Target, the flagellar protein FliJ from Bacillales: MQYQFRFEKILTIKEIEKDEALNVYNQAVKRFEKAAEKLYELLKKKEDLEVYQSSRLVNGIPVQEIRHHQHFIHNLEKTIEHYQQIVMNARNHMNFQQEKLKEKNIEVKKFEIMKEKGLTNYAESVKQLEGKQMDDISIQHFMNRGN

Starting design, a 67-residue minibinder: MSSGLLSQLEGMSEKEARRFLQAQIREARRTAKSEEEFRRRAEKLINIFAAFAVVQRRRRRRRRRRR

Modelled complex:
Amino acid sequence: MQYQFRFEKILTIKEIEKDEALNVYNQAVKRFEKAAEKLYELLKKKEDLEVYQSSRLVNGIPVQEIRHHQHFIHNLEKTIEHYQQIVMNARNHMNFQQEKLKEKNIEVKKFEIMKEKGLTNYAESVKQLEGKQMDDISIQHFMNRGN
Amino acid sequence: MSSGLLSQLEGMSEKEARRFLQAQIREARRTAKSEEEFRRRAEKLINIFAAFAVVQRRRRRRRRRRR
Repeated sequence: MQYQFRFEKILTIKEIEKDEALNVYNQAVKRFEKAAEKLYELLKKKEDLEVYQSSRLVNGIPVQEIRHHQHFIHNLEKTIEHYQQIVMNARNHMNFQQEKLKEKNIEVKKFEIMKEKGLTNYAESVKQLEGKQMDDISIQHFMNRGN
Repeated sequence: MSSGLLSQLEGMSEKEARRFLQAQIREARRTAKSEEEFRRRAEKLINIFAAFAVVQRRRRRRRRRRR
């Protein structure tokens, strides 16, 4: 098929821009997942420590041990709060990049639809031309046969 | 003993965990003293759910690779 899409070069440029946006989005996803995994580890550590401390309190522990555990949990809570902010920032950045990727996908889709429509119209025009050509050949054969 | 949020999430399906998160957010809305407090609590809950989902997804990938 000899169809040539008028905006083929522009479509190619938009596809490259989309692929670049996808790469940036994928990097943002990886950054988010790494931060989220760390937050999970810290939260799990805090929960395990709180369970451990509860079991120790039932058995009667020295006041000094209680104070050490409280300081450790307090510091862990500060670290958790820090990672809550890191995860939130990473999530917001990832969402922003996702919206940019969506915009690029829409641009590519617009040109893809134009190209697909053009191919359909061209294919129909070729089909109609081939029908006329066959009719002309049949008429010529009929006229030649009279000889 | 009643355990923390992560312990309650363990063993839940993704659908169950999502419903659990929604219930936690509704409770935060009911008990928060200001819109700012609600937003902070909701953001932390969403982060915790996201962290759980990431870890669960990675655990499933590791199991498939080793099998």

The site is a helical surface of FliJ spanning Phe32 to Val51 and Glu81 to Arg91. Its nonpolar residues, including Ala36, Leu39, Tyr40, Leu43, Val87 and Met88, are bordered by charged ones such as Glu33, Glu37, Glu47 and Arg91. The binder meets it mainly with helices 1 and 3. All structures and binding effects described here are computed, not measured. Mutations always refer to the binder, and each variant is compared with the parent sequence, the best design up to that point.

## Variant 1

S7P+M12K is predicted to bind worse. Ser7, in helix 1, hydrogen-bonds to target Glu47, including through its backbone. Proline lacks an amide hydrogen and only rests against that glutamate, and the backbone bonds from binder Leu5 and Leu6 also disappear. Position 12 makes no steady contact, so proline is the likelier cause.

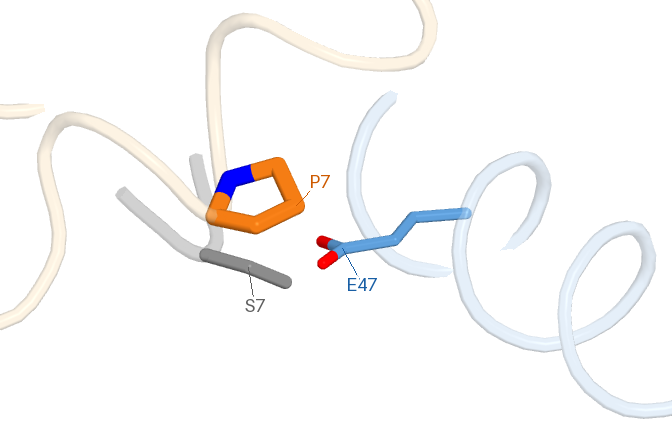
S7P beside target Glu47, with the old side chain in gray, the new one in orange and target residues in blue. In every panel, a dashed line is a polar contact in that particular model; a bond that most other predictions lack is treated as absent in the text.

## Variant 2

L6A+A51L+R62Q is strongly disfavored by the calculation. Leu6 lies against target Tyr40, Leu43, Lys44 and Glu47, whereas alanine packs only with Tyr40. In helix 3, Leu51 adds target Leu39, but binder Lys44 loses its salt bridge to target Glu81. Position 62 stays off the interface. Lost packing at 6 and crowding at 51 are both plausible causes.

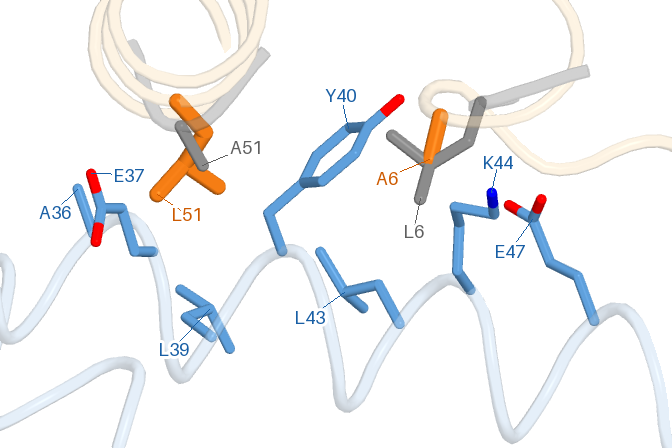
L6A and A51L near target Ala36, Leu39, Tyr40 and Leu43.

## Variant 3

With N47A+R62H, predicted binding is essentially unchanged. Asn47, in helix 3, hydrogen-bonds to target Gln84 and Arg91. Alanine gives up those bonds and instead contacts target Gln84 and Met88, while binder Ile46, Ala51 and Val54 gain nonpolar contacts that may compensate. His62 has no steady partner.

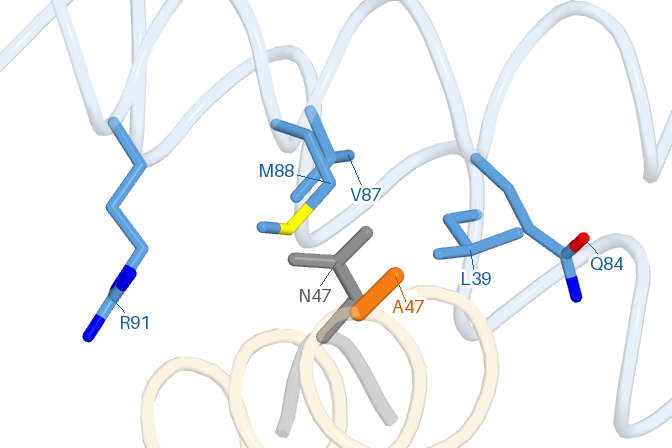
N47A among target Gln84, Val87, Met88 and Arg91.

## Variant 4

Predicted affinity decreases with K44T+A50F. In helix 3, Thr44 trades the lysine's salt bridge with target Glu81 for a hydrogen bond to Gln84. Phe50 reaches target Phe32 and Arg91, but binder Asn47 loses hydrogen bonds to target Gln84 and Arg91. The added aromatic packing apparently fails to offset the polar losses.

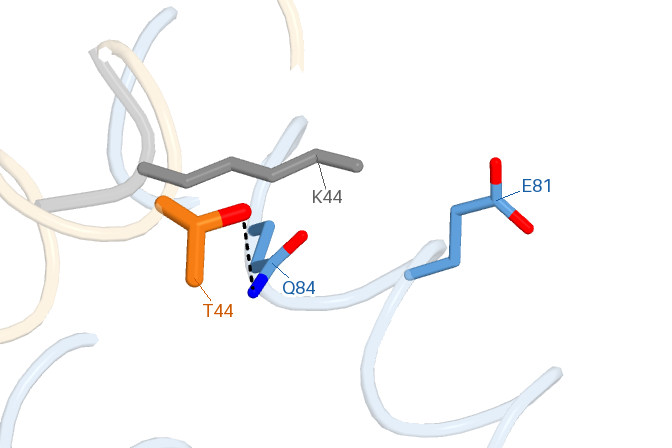
K44T beside target Glu81 and Gln84.

## Variant 5

L6F+F52I+V55L is computed to be highly unfavorable. Phe6 retains target Tyr40, Leu43 and Lys44 but loses both packing and the backbone bond with Glu47. Ile52 and Leu55 still meet target Tyr40, although Leu55 no longer touches Glu37. All three mutations preserve hydrophobicity, suggesting that shape matters here.

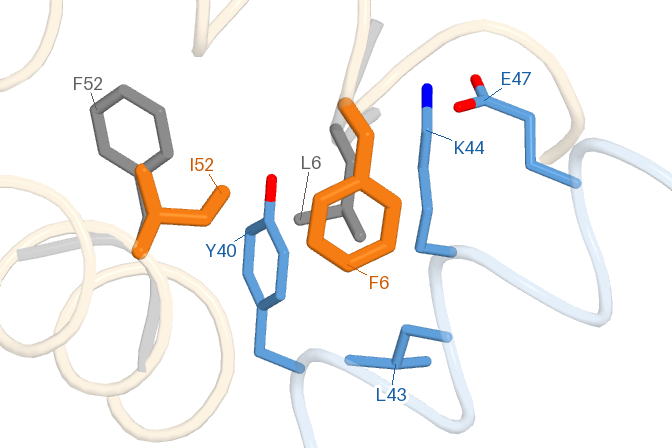
L6F and F52I around target Tyr40, Leu43, Lys44 and Glu47.

## Variant 6

E43Y+K44L+V54W is predicted to bind far worse. No reliable bound arrangement emerges, so new contacts cannot be assigned. In the parent sequence, binder Glu43 grazes target Met88 and Arg91, binder Lys44 pairs with target Glu81, and Val54 sits against target Glu33 and Ala36. Tryptophan may be too large for that last position.

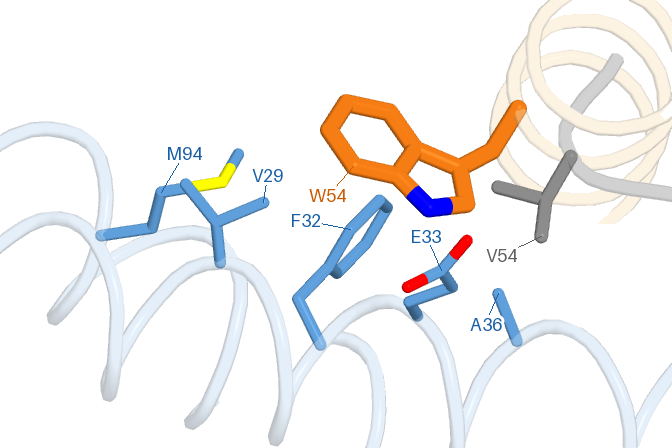
V54W with target Phe32, Glu33 and Ala36.

## Variant 7

Predicted binding is improved by N47T+F52W. Threonine keeps a hydrogen bond to target Gln84 and packs with Gln84, Val87 and Met88; its hydroxyl and methyl groups seem suited to this mixed surface. Binder Ile46 and Ala51 gain target Met88 and Leu39, respectively, although the Glu81 salt bridge is lost. Trp52 has less contact with target Tyr40 than phenylalanine did, leaving its contribution unclear. Both mutations enter the parent sequence.

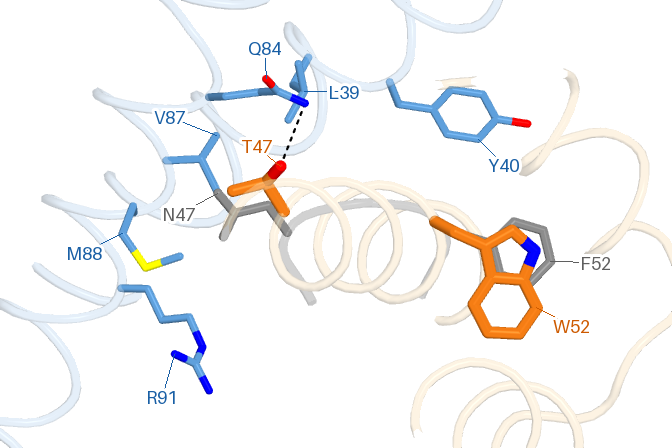
N47T and F52W with target Tyr40, Gln84, Val87 and Met88.

## Variant 8

M1L+K44Q leaves predicted affinity about the same. Binder Gln44 lies against target Gln84 as lysine did, and the terminal residue loses only a marginal contact with target Lys46. A positive charge at binder position 44 appears dispensable in this background. Neither mutation is kept.

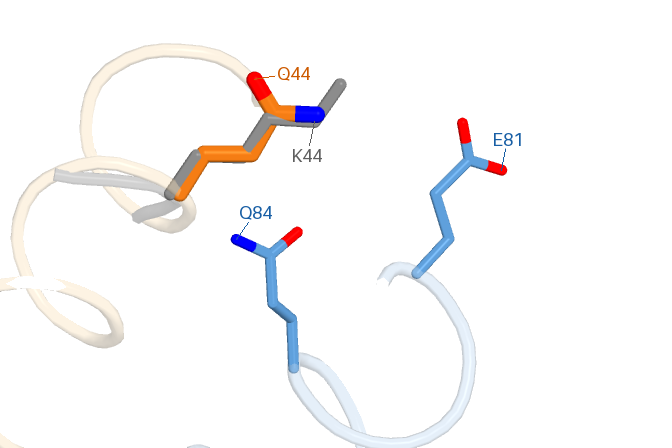
K44Q near target Glu81 and Gln84.

## Variant 9

For L5K+L6I+V54D, predicted binding is sharply reduced. Lys5 preserves its backbone bond to target Glu47, but Ile6 loses its contacts with that residue. Asp54 gives up valine's packing with target Ala36 and Glu37 and brings a negative charge close to Glu33, which is probably repulsive. A new salt bridge from binder Arg61 to target Glu33 does not rescue the variant.

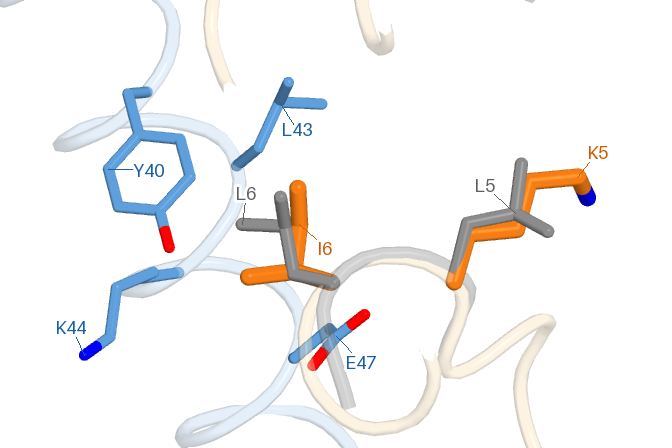
L6I and L5K beside target Tyr40, Leu43, Lys44 and Glu47.

## Variant 10

The calculation strongly disfavors K44L+A50G. Leu44 still touches target Gln84, but Gly50 largely loses alanine's contact with target Phe32, and binder Thr47 separates from Gln84. Glycine may destabilize helix 3, while leucine places a nonpolar group by a polar patch.

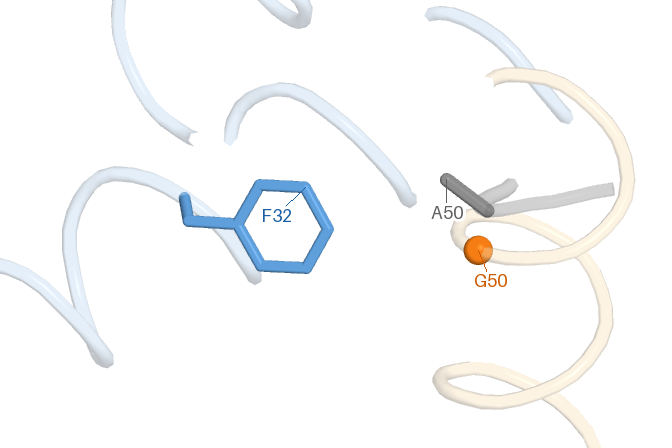
A50G opposite target Phe32.

## Variant 11

G4E+L5Y is computed to be roughly neutral. Gly4, in the N-terminal loop, only brushes target Glu47, and Leu5 bonds to it through the backbone. Neither replacement holds a steady contact, suggesting that this particular bond is expendable. The parent sequence is retained.

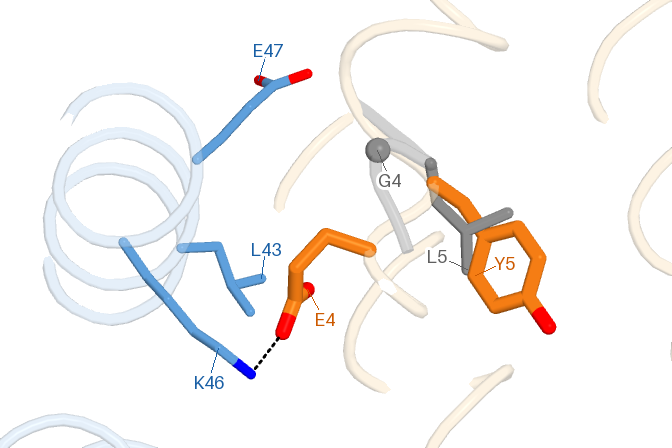
G4E and L5Y near target Leu43, Lys46 and Glu47.

## Variant 12

M1I+I48L reduces predicted binding. Ile1 is marginal to the interface, and Leu48 meets target Leu43 just as isoleucine did. Binder Thr47 loses its hydrogen bond to target Gln84, perhaps because the altered branching next door shifts the helix. The contacts otherwise explain little.

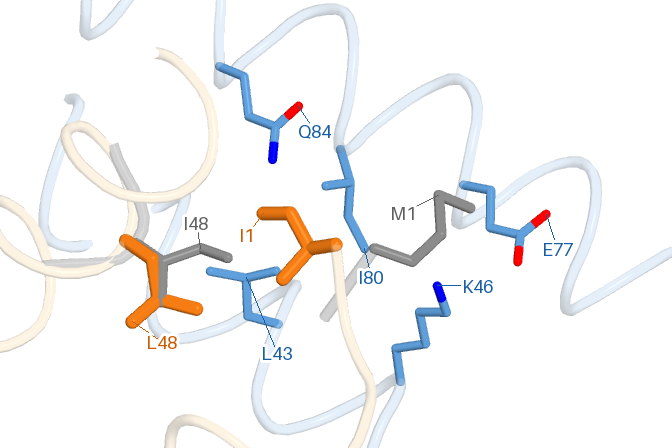
I48L and M1I with target Leu43, Lys46 and Gln84.

## Variant 13

Predicted affinity falls steeply with S2M+V54Y. Met2 has no steady contact. Val54 fits against target Phe32, Glu33, Ala36 and Glu37, whereas tyrosine reaches only the glutamates, and the bond from binder Thr47 to target Gln84 is lost. The ring is probably too bulky to sit close to target Ala36.

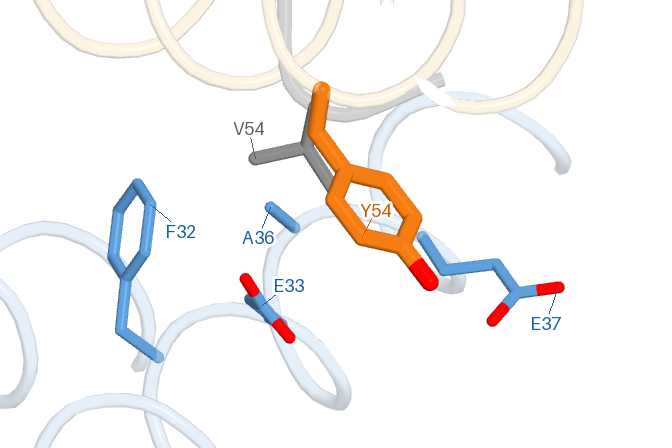
V54Y against target Phe32, Glu33, Ala36 and Glu37.

## Variant 14

T47Q+A50Y+A51I is disfavored by the calculation. Gln47 hydrogen-bonds to target Gln84 but lacks threonine's packing with Val87 and Met88. Tyr50 adds target Arg91, and Ile51 keeps alanine's partners, Leu39 and Tyr40. The binder shifts, gaining salt bridges to target Glu33 and Glu37 while losing further contact with Met88. Three larger side chains may prevent helix 3 from seating as before.

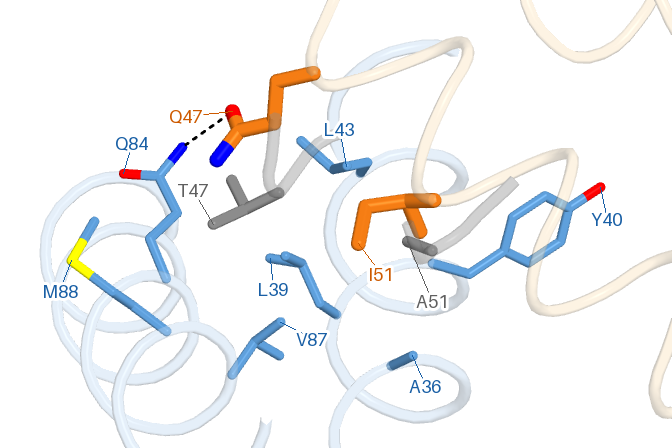
A51I and T47Q near target Leu39, Tyr40, Gln84, Val87 and Met88.

## Variant 15

E43D+I48V+A51E is predicted to bind much worse, and no dependable complex is obtained. The first two mutations shorten side chains that contact target Met88 and Leu43, respectively. The third puts a charge where alanine meets target Leu39 and Tyr40, and burying it would probably be costly.

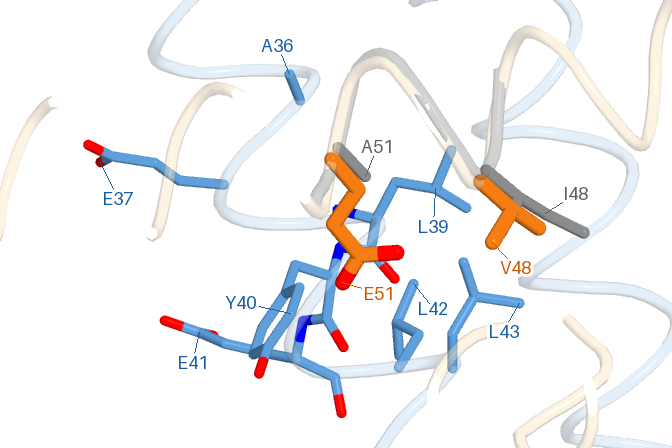
A51E and I48V laid onto the parent's pose, near target Leu39, Tyr40 and Leu43.

## Variant 16

Predicted affinity increases with G4H+S7R+A50D. His4 extends to target Glu47 and Glu50, hydrogen-bonding to the latter. Arg7 keeps the backbone bond to target Glu47, forms a salt bridge with Asp48 and touches Val51, despite the nearby positive charge of target Lys44. Asp50 retains target Phe32, adds Val87 and pairs with Arg91, while binder Ile46 loses its packing. Each mutation gains a polar partner, so the benefit may be shared. All three are carried forward.

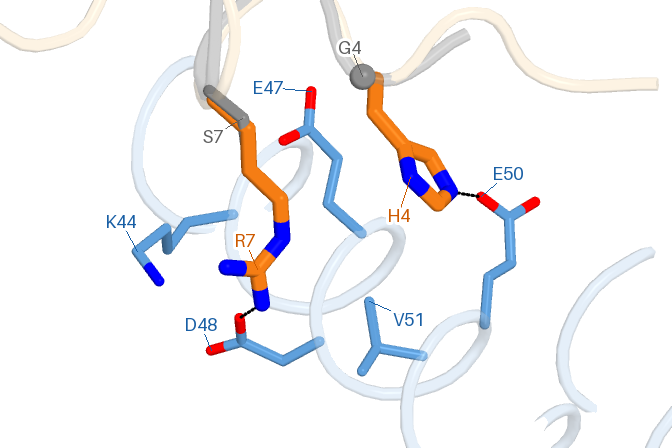
S7R and G4H with target Lys44, Glu47, Asp48, Glu50 and Val51.

## Variant 17

M1S+S2T+R7P is computed to be unfavorable. Pro7 loses the salt bridge to target Asp48 and the backbone bond to Glu47, and binder His4 releases target Glu50. Thr2 makes little contact, and new hydrogen bonds from binder Ser1 and Ser3 to target Lys46 do not compensate. As in variant 1, proline appears to disrupt the start of helix 1.

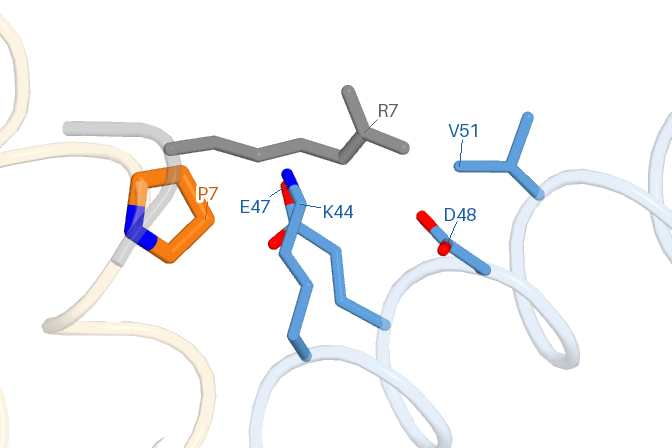
R7P beside target Lys44, Glu47, Asp48 and Val51.

## Final design and site preferences

The best design is variant 16, which carries G4H+S7R+N47T+A50D+F52W and is predicted to bind far better than the starting design.

Final sequence: MSSHLLRQLEGMSEKEARRFLQAQIREARRTAKSEEEFRRRAEKLITIFDAWAVVQRRRRRRRRRRR

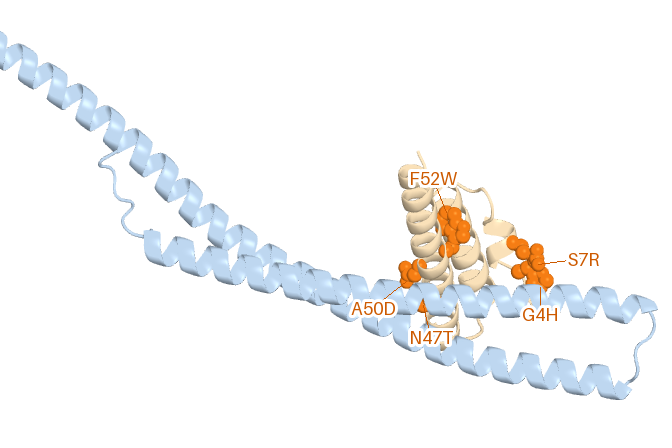
The final complex, with the target in pale blue, the binder in pale orange and side chains that differ from the start as orange spheres.

The interface is modelled with confidence. Because mutations were made in combination, preferences at single positions remain inferences.

At the start of helix 1, the predictions favor backbone amides directed at target Glu47, with binder Leu6 packed against target Tyr40, Leu43 and Lys44. Histidine at 4 and arginine at 7 suit the target's acidic Glu50 and Asp48. Variants with proline at 7, or with alanine, isoleucine or phenylalanine at 6, are disfavored.

Along helix 3, the predictions favor compact side chains: Thr47 against target Gln84, Val87 and Met88; Ile48 on target Leu43; Ala51 against target Leu39 and Tyr40; and Val54 over target Ala36. Charge fits best at the margins, where binder Asp50, Lys44 and Arg58 pair with target Arg91, Glu81 and Glu37, respectively. Position 44 also tolerates glutamine. The changes to avoid are leucine at 44, glycine or aromatic rings at 50, and larger or acidic residues at 51 and 54.